The target is the RQC P-site tRNA stabilizing factor from the Terrabacteria group: MRIDKFLKVTRLVKRRETAKELCEDGDVLLNGKAAKAMSEVNPGDLLTLVLGRHTIVAKILDVRPFANKESAASLYEIVSDTIAERSTPNA

The starting antibody Fv, with its heavy chain (HC) and light chain (LC) each numbered sequentially, is: VH: EVQLVQSGAEVKKPGASVKVSCKASGYTGTNLRIHWVRQAPGQGLEWIGGISSLFDTAIYRRKFQGRVTMTADTSTSTVYMELSSLRSEDTAVYYCAKQSGQSLGYWGQGTLVTVSS VL: DVQVTQSPSSLSASVGDRVTITCRSSQSTLSIYVFSFLSWYLHKPGKAPQLLIYETSNRASGVPDRFSGSGSGTDFTLTISSLQPEDFATYYCMQRVGPYFTFGQGTKVEIK

Co-folded model of the target and the binder:
């Protein structure tokens, strides 16, 4: 499955077009490497996402073409969620 | 071709504020992902912060937190940086740059801000 | 706190010389838990900075092949294989860590 579709199906982003922009802006890693919107994802893969102030690392548990609100979160496990403060860390 | 055009040079007194604009042209996306970088005389490049219009978020270097505000107007493809409580050490050329992937691929021409009494 | 240190701070060179500039970061680019990438910029007085190398080793569009980048983890190198007159400038590495961007202090390349 394409990563842009997976991001939409899991509801990590609302729109597939937003997922494509995140990839183009360099905000999506797949297994530590910059991802393209067309990159293929599989169970066991690690995603790293920059979503505003959040840097999220998620492990893909399952890949399905569709999921409702309740089942979407079951497709991945959050490994970490780091939130940028309004201030930059000390240099 | 993406081009960034900044507002003109400013001369300010200590304690004042300055607001610099950066207009993106040739850009067709919906996310204005713009960073501000300055260079004071005799100094290196210094990242001030960045804004994403997609998430309506701005992230600042700690040194500037509380003195800087970045805003975006997506209808005009323009980003603004306002720096308050100006000091003489804020005298610098201020650049906007558009993020491209992991890097700053497109740069404005720079805006000289001079802070003097 | 990400620390990015360039070496040397300045150097003198002649046209045709091989120039090597190093960048060391306190934050590894190999971490799977930390979103981190390194790039290189050229800056001349009175002009905007210019992206040279992105993601360690990729030349930006229009950048001559005499510029090359290498490295991994915490240690990175910009090499100019044969210095040209237009290459006398200040060079910066920059590390992206998540949403934060940090420049090295710069390396000034001067005419010998």
């Amino acid at each position: 499955m394409r990563i842009d579709k997976f991001l939409k199906v899991t509801r990590l982003v609302k729109r597939r077009e937003t997922a494509k922009e995140l990839c183009e802006d360099g905000d999506v890693l797949l297994n530590g490497k910059a991802a393209k919107a067309m990159s293929e994802v599989n169970p066991g893969d690690l995603l790293t996402l920059v979503l505003g102030r959040h840097t999220i690392v998620a492990k893909i548990l399952d890949v399905r073409p569709f999921a409702n609100k309740e089942s979407a979160a079951s497709l991945y496990e959050i490994v970490s969620d780091t939130i940028a403060e309004r201030s930059t860390p000390n240099a | 071709e993406v081009q960034l055009v900044q507002s003109g040079a400013e001369v300010k007194k200590p304690g004042a504020s300055v607001k610099v604009s950066c207009k993106a042209s040739g850009y067709t996306g919906t996310n204005l992902r713009i960073h501000w970088v300055r260079q004071a005389p005799g100094q290196g490049l210094e990242w001030i912060g960045g804004i994403s219009s997609l998430f309506d978020t701005a992230i600042y270097r700690r040194k500037f937190q509380g003195r800087v505000t970045m805003t975006a107007d997506t209808s005009t493809s323009t980003v603004y940086m306002e720096l308050s409580s100006l000091r003489s050490e804020d005298t610098a050329v201020y650049y906007c740059a558009k993020q491209s992937g992991q890097s700053l691929g497109y740069w404005g021409q720079g805006t000289l801000v001079t802070v003097s009494s | 706190d990400v620390q990015v240190t360039q070496s040397p701070s300045s150097l003198s060179a002649s046209v045709g010389d091989r120039v090597t500039i190093t960048c060391r970061s306190s934050q590894s680019t190999l971490s799977i838990y930390v979103f981190s990438f390194l790039s290189w910029y050229l800056h001349k007085p009175g002009k905007a900075p210019q992206l040279l190398i992105y993601e360690t080793s990729n030349r930006a569009s229009g950048v001559p092949d005499r510029f090359s980048g290498s490295g991994s983890g915490t240690d990175f190198t910009l090499t100019i294989s044969s210095l040209q007159p237009e290459d006398f400038a200040t060079y910066y590495c920059m590390q992206r860590v998540g949403p934060y961007f940090t420049f090295g202090q710069g390396t000034k390349v001067e005419i010998k």

All structures and outcomes here are computed rather than measured, with each effect judged by comparing predicted interfaces.

Round 1 makes the substitution LC F37→P in CDR-L1, where the phenylalanine rests against target L29. The variant scores level with the starting design, which remains the incumbent. Proline finds no lasting contact, and HC Q102 loses its hydrogen bond to the backbone of target G26. Neither interaction appears essential here.

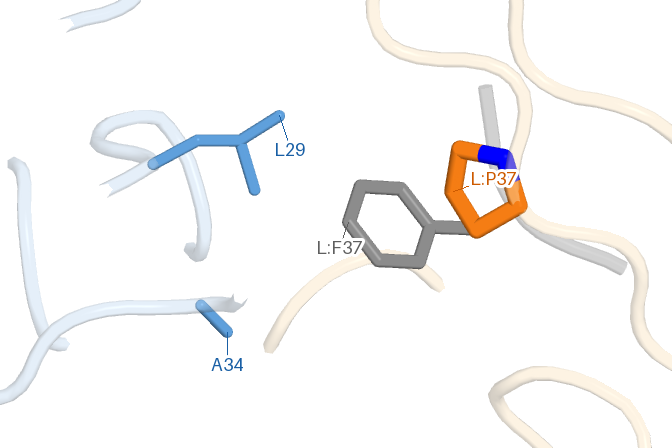
LC F37→P beside target L29 and A34, with the old side chain in gray, the new one in orange and target residues in blue. Throughout, dashed lines are the polar contacts of just the one model drawn; some don't hold up in repeat predictions, and the text doesn't count them.

Round 2 tries LC Y100→H in CDR-L3, replacing a tyrosine that lies against target A84. By the model, this design is less likely to bind, and it is set aside. Histidine only grazes A84, so the smaller, more polar ring may cover this target loop less well.

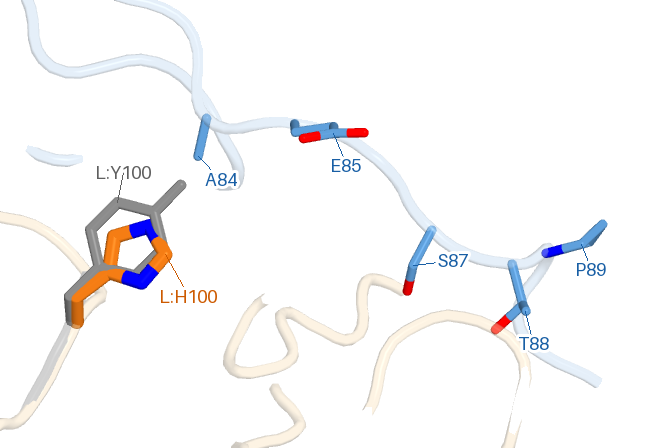
LC Y100→H with target A84, E85, S87, T88 and P89.

Round 3 changes the neighboring position with LC P99→V. The proline makes only glancing contact with target T55 and A84. The variant scores far above the start and becomes the incumbent. Valine settles against target V50, a hydrophobic strand residue. Elsewhere, the backbone of LC I32 hydrogen-bonds to that of target G32, the backbone of LC Y33 bonds to target T48, and HC K98 forms a salt bridge with target D25, while LC Y100 eases off target A84. The gain probably reflects both the new nonpolar contact and a better seating of the loops once proline's constraint is lifted.

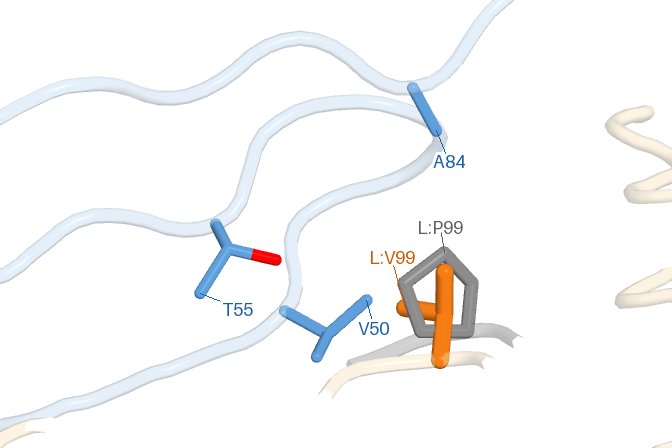
LC P99→V with target V50, T55 and A84.

Round 4 tests HC L54→Q in CDR-H2, where leucine leans on T18 in a target helix. The substitution is predicted to diminish binding and is dropped. Glutamine still meets T18, so the contacts do not explain the result, though a partly buried amide may cost more than a leucine.

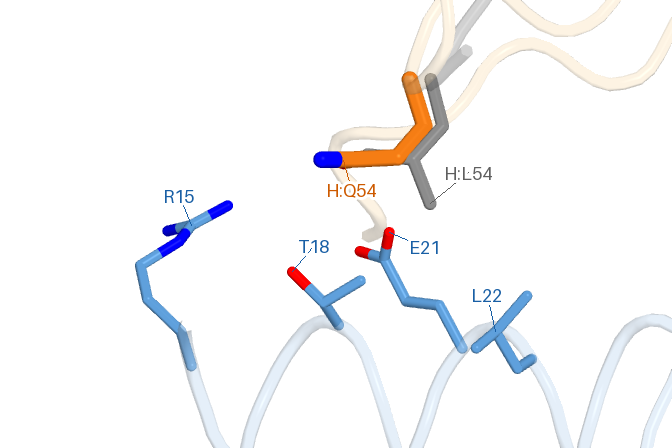
HC L54→Q with target R15, T18, E21 and L22.

Round 5 makes LC Y100→W, at a tyrosine that now only brushes target A84 and E85. It scores below the incumbent. Tryptophan hardly reaches A84. Although LC Y33 picks up target V57, both CDR-L1 backbone bonds from round 3 disappear, as does the contact of LC V99 with target V50. The larger ring seems to unsettle its neighbors.

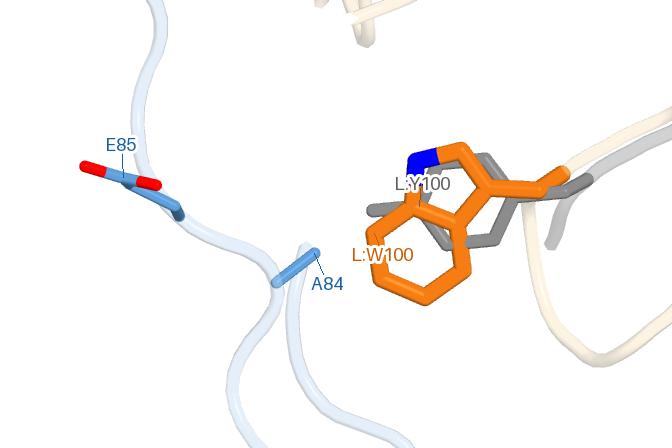
LC Y100→W with target A84 and E85.

Round 6 tries LC R96→T in CDR-L3. The arginine forms a salt bridge with target D27 and a hydrogen bond to the backbone of target G26. The model rates the variant far less likely to bind, so arginine stays. The complex cannot be placed reliably enough to read new contacts. Short, uncharged threonine presumably cannot replace an anchor on this acidic loop.

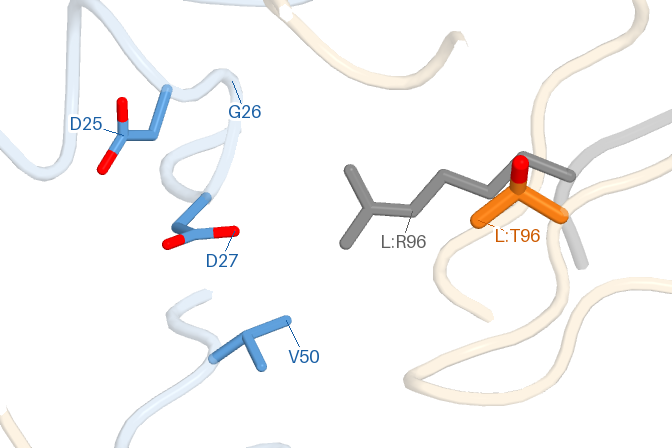
LC R96→T with target D25, G26, D27 and V50.

Round 7 introduces HC A58→I in CDR-H2, where the alanine backbone hydrogen-bonds to target R53. Predicted binding diminishes, and the incumbent stands. Isoleucine instead lies against target S87, to which its backbone and that of HC Y60 now bond, and LC Y33 gains target V57 and V79. However, HC F55 leaves target L22, HC T57 leaves target R53, and the HC K98 salt bridge breaks. The added bulk may draw the loop toward S87 at the expense of more useful contacts.

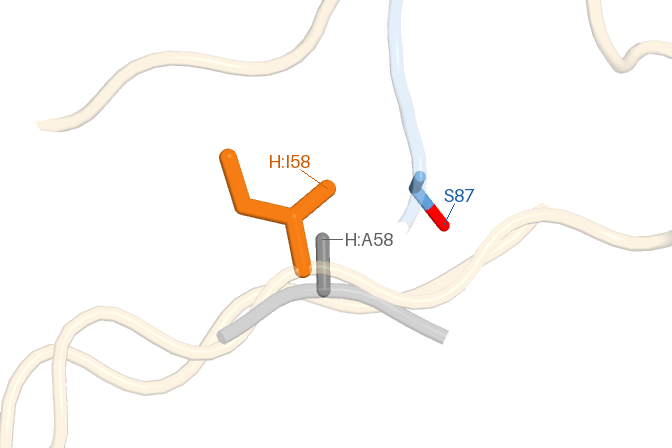
HC A58→I with target S87.

Round 8 makes LC F35→Y in CDR-L1, where the ring spreads across target D27, V28, L29, T48 and V50. This variant scores below the incumbent and is not kept. Tyrosine retains most of that packing and hydrogen-bonds to the backbone of target G26 and D27, but the backbone bonds of LC I32 and LC Y33 are lost, along with the HC K98 salt bridge. Satisfying the hydroxyl apparently shifts the loop out of a better position.

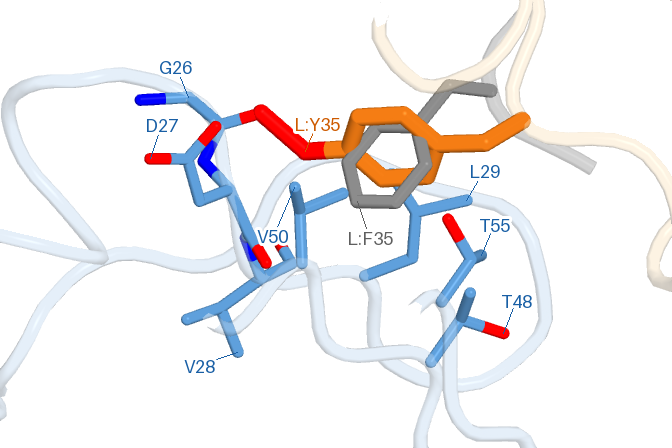
LC F35→Y with target G26, D27, V28, L29, T48 and V50.

Round 9 tests LC Y100→M, again replacing the tyrosine that skims target A84 and E85. Predicted binding is about unchanged, and tyrosine is retained. Methionine has no persistent target partner, and the HC K98 salt bridge is lost. With LC V99 in place, an aromatic ring seems unnecessary at LC position 100.

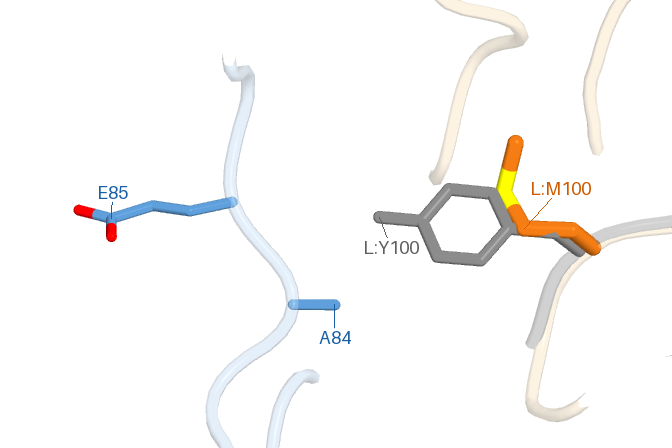
LC Y100→M with target A84 and E85.

Round 10 tries LC F35→A, at the ring covering target D27 through L29, T48 and V50. It scores on a par with the incumbent, which stays. Alanine touches only L29. HC N31 and HC K98 lose their bonds to target D25, and HC T57 leaves target G52. In exchange, hydrogen bonds involving backbone link HC A58 to target S87, LC I32 to target T48, and LC R96 to target D25. These may offset the losses, making removal of the ring easier to absorb than addition of a hydroxyl.

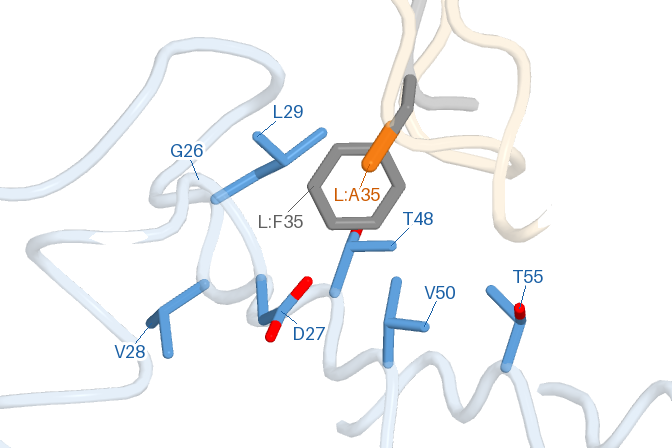
LC F35→A with target D27, V28, L29, T48 and V50.

Round 11 introduces LC I32→M in CDR-L1. The isoleucine sits against target L46 and shares a backbone hydrogen bond with target G32. The substitution is predicted to boost binding and is carried forward. Methionine lies against target N31 instead, LC Y33 gains target V57, and the HC K98 salt bridge is lost. A flexible, unbranched side chain may let the loop fit the target's strands more closely.

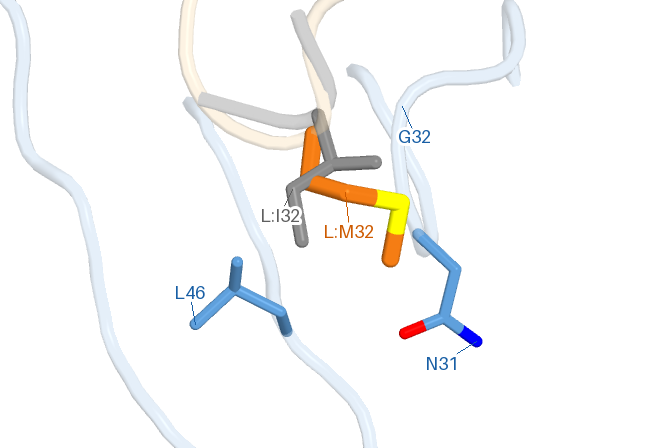
LC I32→M with target N31, G32 and L46.

Round 12 applies LC F35→Y to the new incumbent, whose phenylalanine covers the same patch as before. The result scores far below the incumbent and is discarded. Tyrosine bonds to the backbone of target G26 and keeps target L29, T48 and V50. However, LC Y33 loses its backbone bond to T48, LC V99 leaves V50, and HC T57 leaves target G52. In both backgrounds, the hydroxyl appears to cost more nearby than it earns.

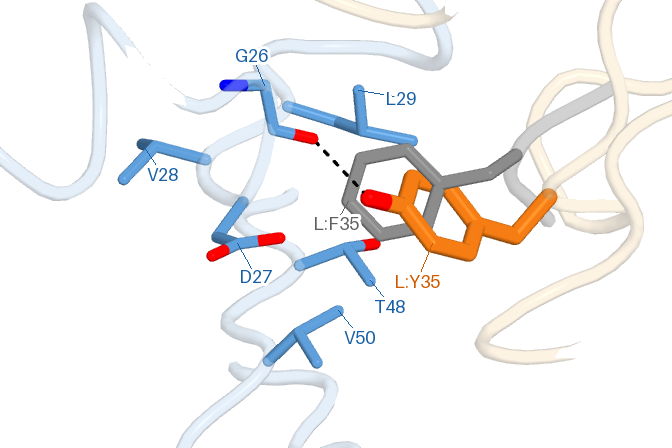
LC F35→Y with target G26, D27, V28, L29, T48 and V50.

Round 13 makes HC F55→Y in CDR-H2, where phenylalanine nestles among target L22, L51 and G52. The design is less likely to bind, by the model, and is dropped. Tyrosine holds L51 and G52 but loses L22, suggesting that a polar tip fits poorly between these leucines.

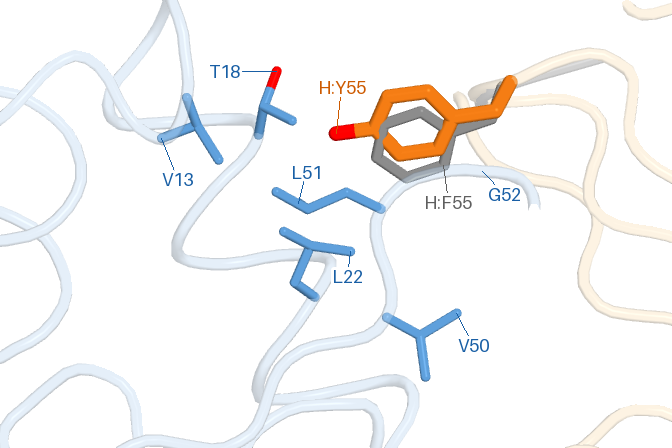
HC F55→Y with target T18, L22, V50, L51 and G52.

Round 14 tests HC F55→L at the same contact with target L22, L51 and G52. The prediction hardly moves, so phenylalanine remains. Leucine touches target L22 and V50, and HC N31 closes against target D25. Taken with the tyrosine result, this suggests that nonpolar character matters more here than aromaticity.

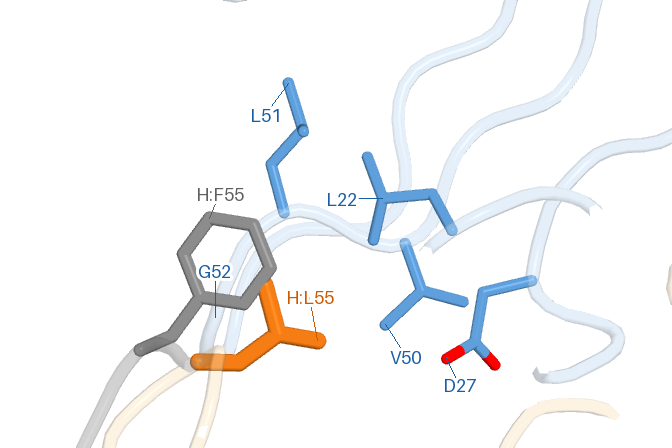
HC F55→L with target L22, D27, V50, L51 and G52.

Round 15 tries HC G101→E in CDR-H3, where glycine lightly touches target E24, D25 and G26. The variant scores above the incumbent and replaces it. The glutamate backbone hydrogen-bonds to the backbone of E24 and D25 at the end of the target helix. HC Y27 gains packing and a hydrogen bond with target E21, and HC T30 bonds to target T18. Meanwhile, HC N31 loses its bond to D25, HC L54 leaves T18, and HC F55 leaves target L22. Since the patch is already acidic, the benefit probably comes from loop shape rather than the added charge.

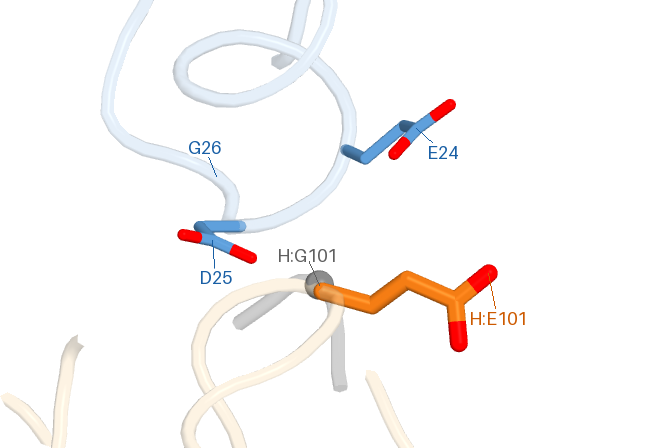
HC G101→E with target E24, D25 and G26.

Round 16 introduces LC E55→M in CDR-L2, where glutamate just reaches target A34. The model finds binding about equally likely, and the incumbent holds. Methionine rests on A34, HC Q99 on target D25 and LC M32 on target N31, while LC Y33 trades target V79 for L46. The added packing seems to bring little net benefit.

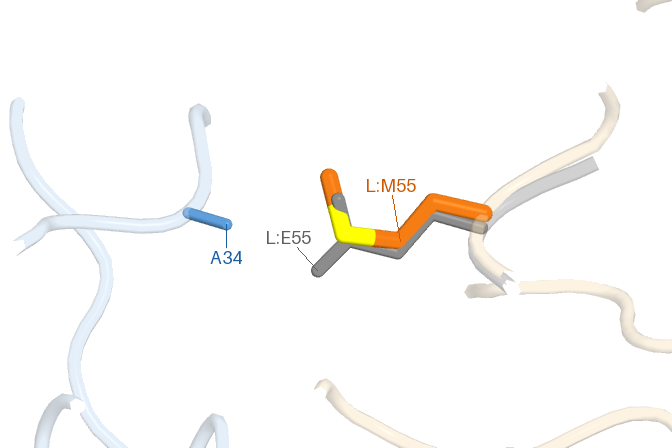
LC E55→M with target A34.

Round 17 makes LC Y33→W in CDR-L1, where tyrosine lies across target V57 and V79. It scores alongside the incumbent and is not adopted. Tryptophan covers the same valines, so either ring appears sufficient for this hydrophobic surface.

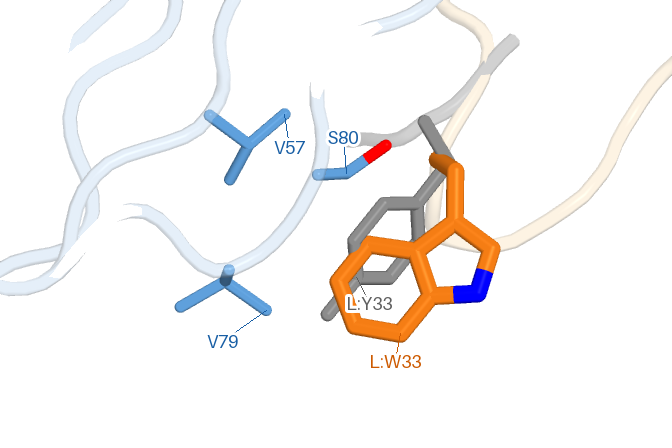
LC Y33→W with target V57, V79 and S80.

The best design overall carries LC P99→V, LC I32→M and HC G101→E. It scores far above the start, and its interface is predicted with confidence. Its sequence is: VH: EVQLVQSGAEVKKPGASVKVSCKASGYTGTNLRIHWVRQAPGQGLEWIGGISSLFDTAIYRRKFQGRVTMTADTSTSTVYMELSSLRSEDTAVYYCAKQSEQSLGYWGQGTLVTVSS VL: DVQVTQSPSSLSASVGDRVTITCRSSQSTLSMYVFSFLSWYLHKPGKAPQLLIYETSNRASGVPDRFSGSGSGTDFTLTISSLQPEDFATYYCMQRVGVYFTFGQGTKVEIK

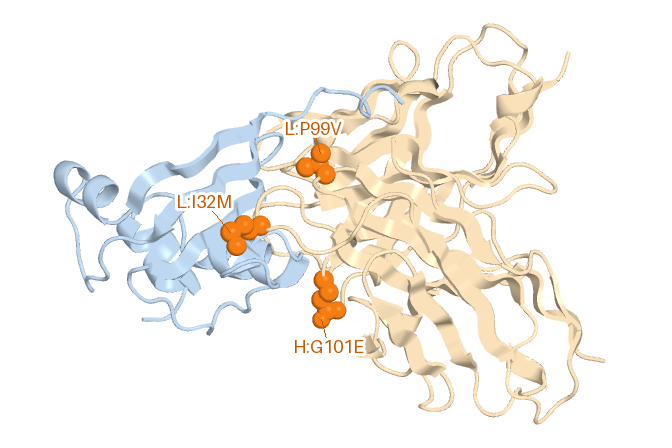
The whole final complex, with the target in pale blue, the binder in pale orange and the side chains that differ from the start as orange spheres.

The predictions favor a binder that meets the target's acidic stretch around D25 and D27 with positive charge and hydrogen bonds. LC R96 is the clearest requirement. HC R33 also pairs with target D27, and HC K98 with target D25, though neither is varied and the latter bridge comes and goes without tracking the outcome. HC Q99, E101 and Q102 bond to the target backbone along this stretch, while HC Y27, T30 and N31 engage target E21 on the helix.

Around that polar center, the model prefers hydrophobic side chains: valine over proline at LC 99, methionine over isoleucine at LC 32, and phenylalanine or leucine at HC 55. The contact of LC V99 with target V50 is not evident in the final complex, so its value may lie partly in loop shape. Either tyrosine or tryptophan serves at LC 33, and the rings at LC 35 and LC 37 can each be lost with little predicted change.

The predictions argue against shortening LC R96 to threonine, adding a hydroxyl at LC F35 or HC F55, and placing glutamine at HC 54, isoleucine at HC 58, or histidine or tryptophan at LC 100. A new contact is best judged together with what it displaces in the neighboring loops.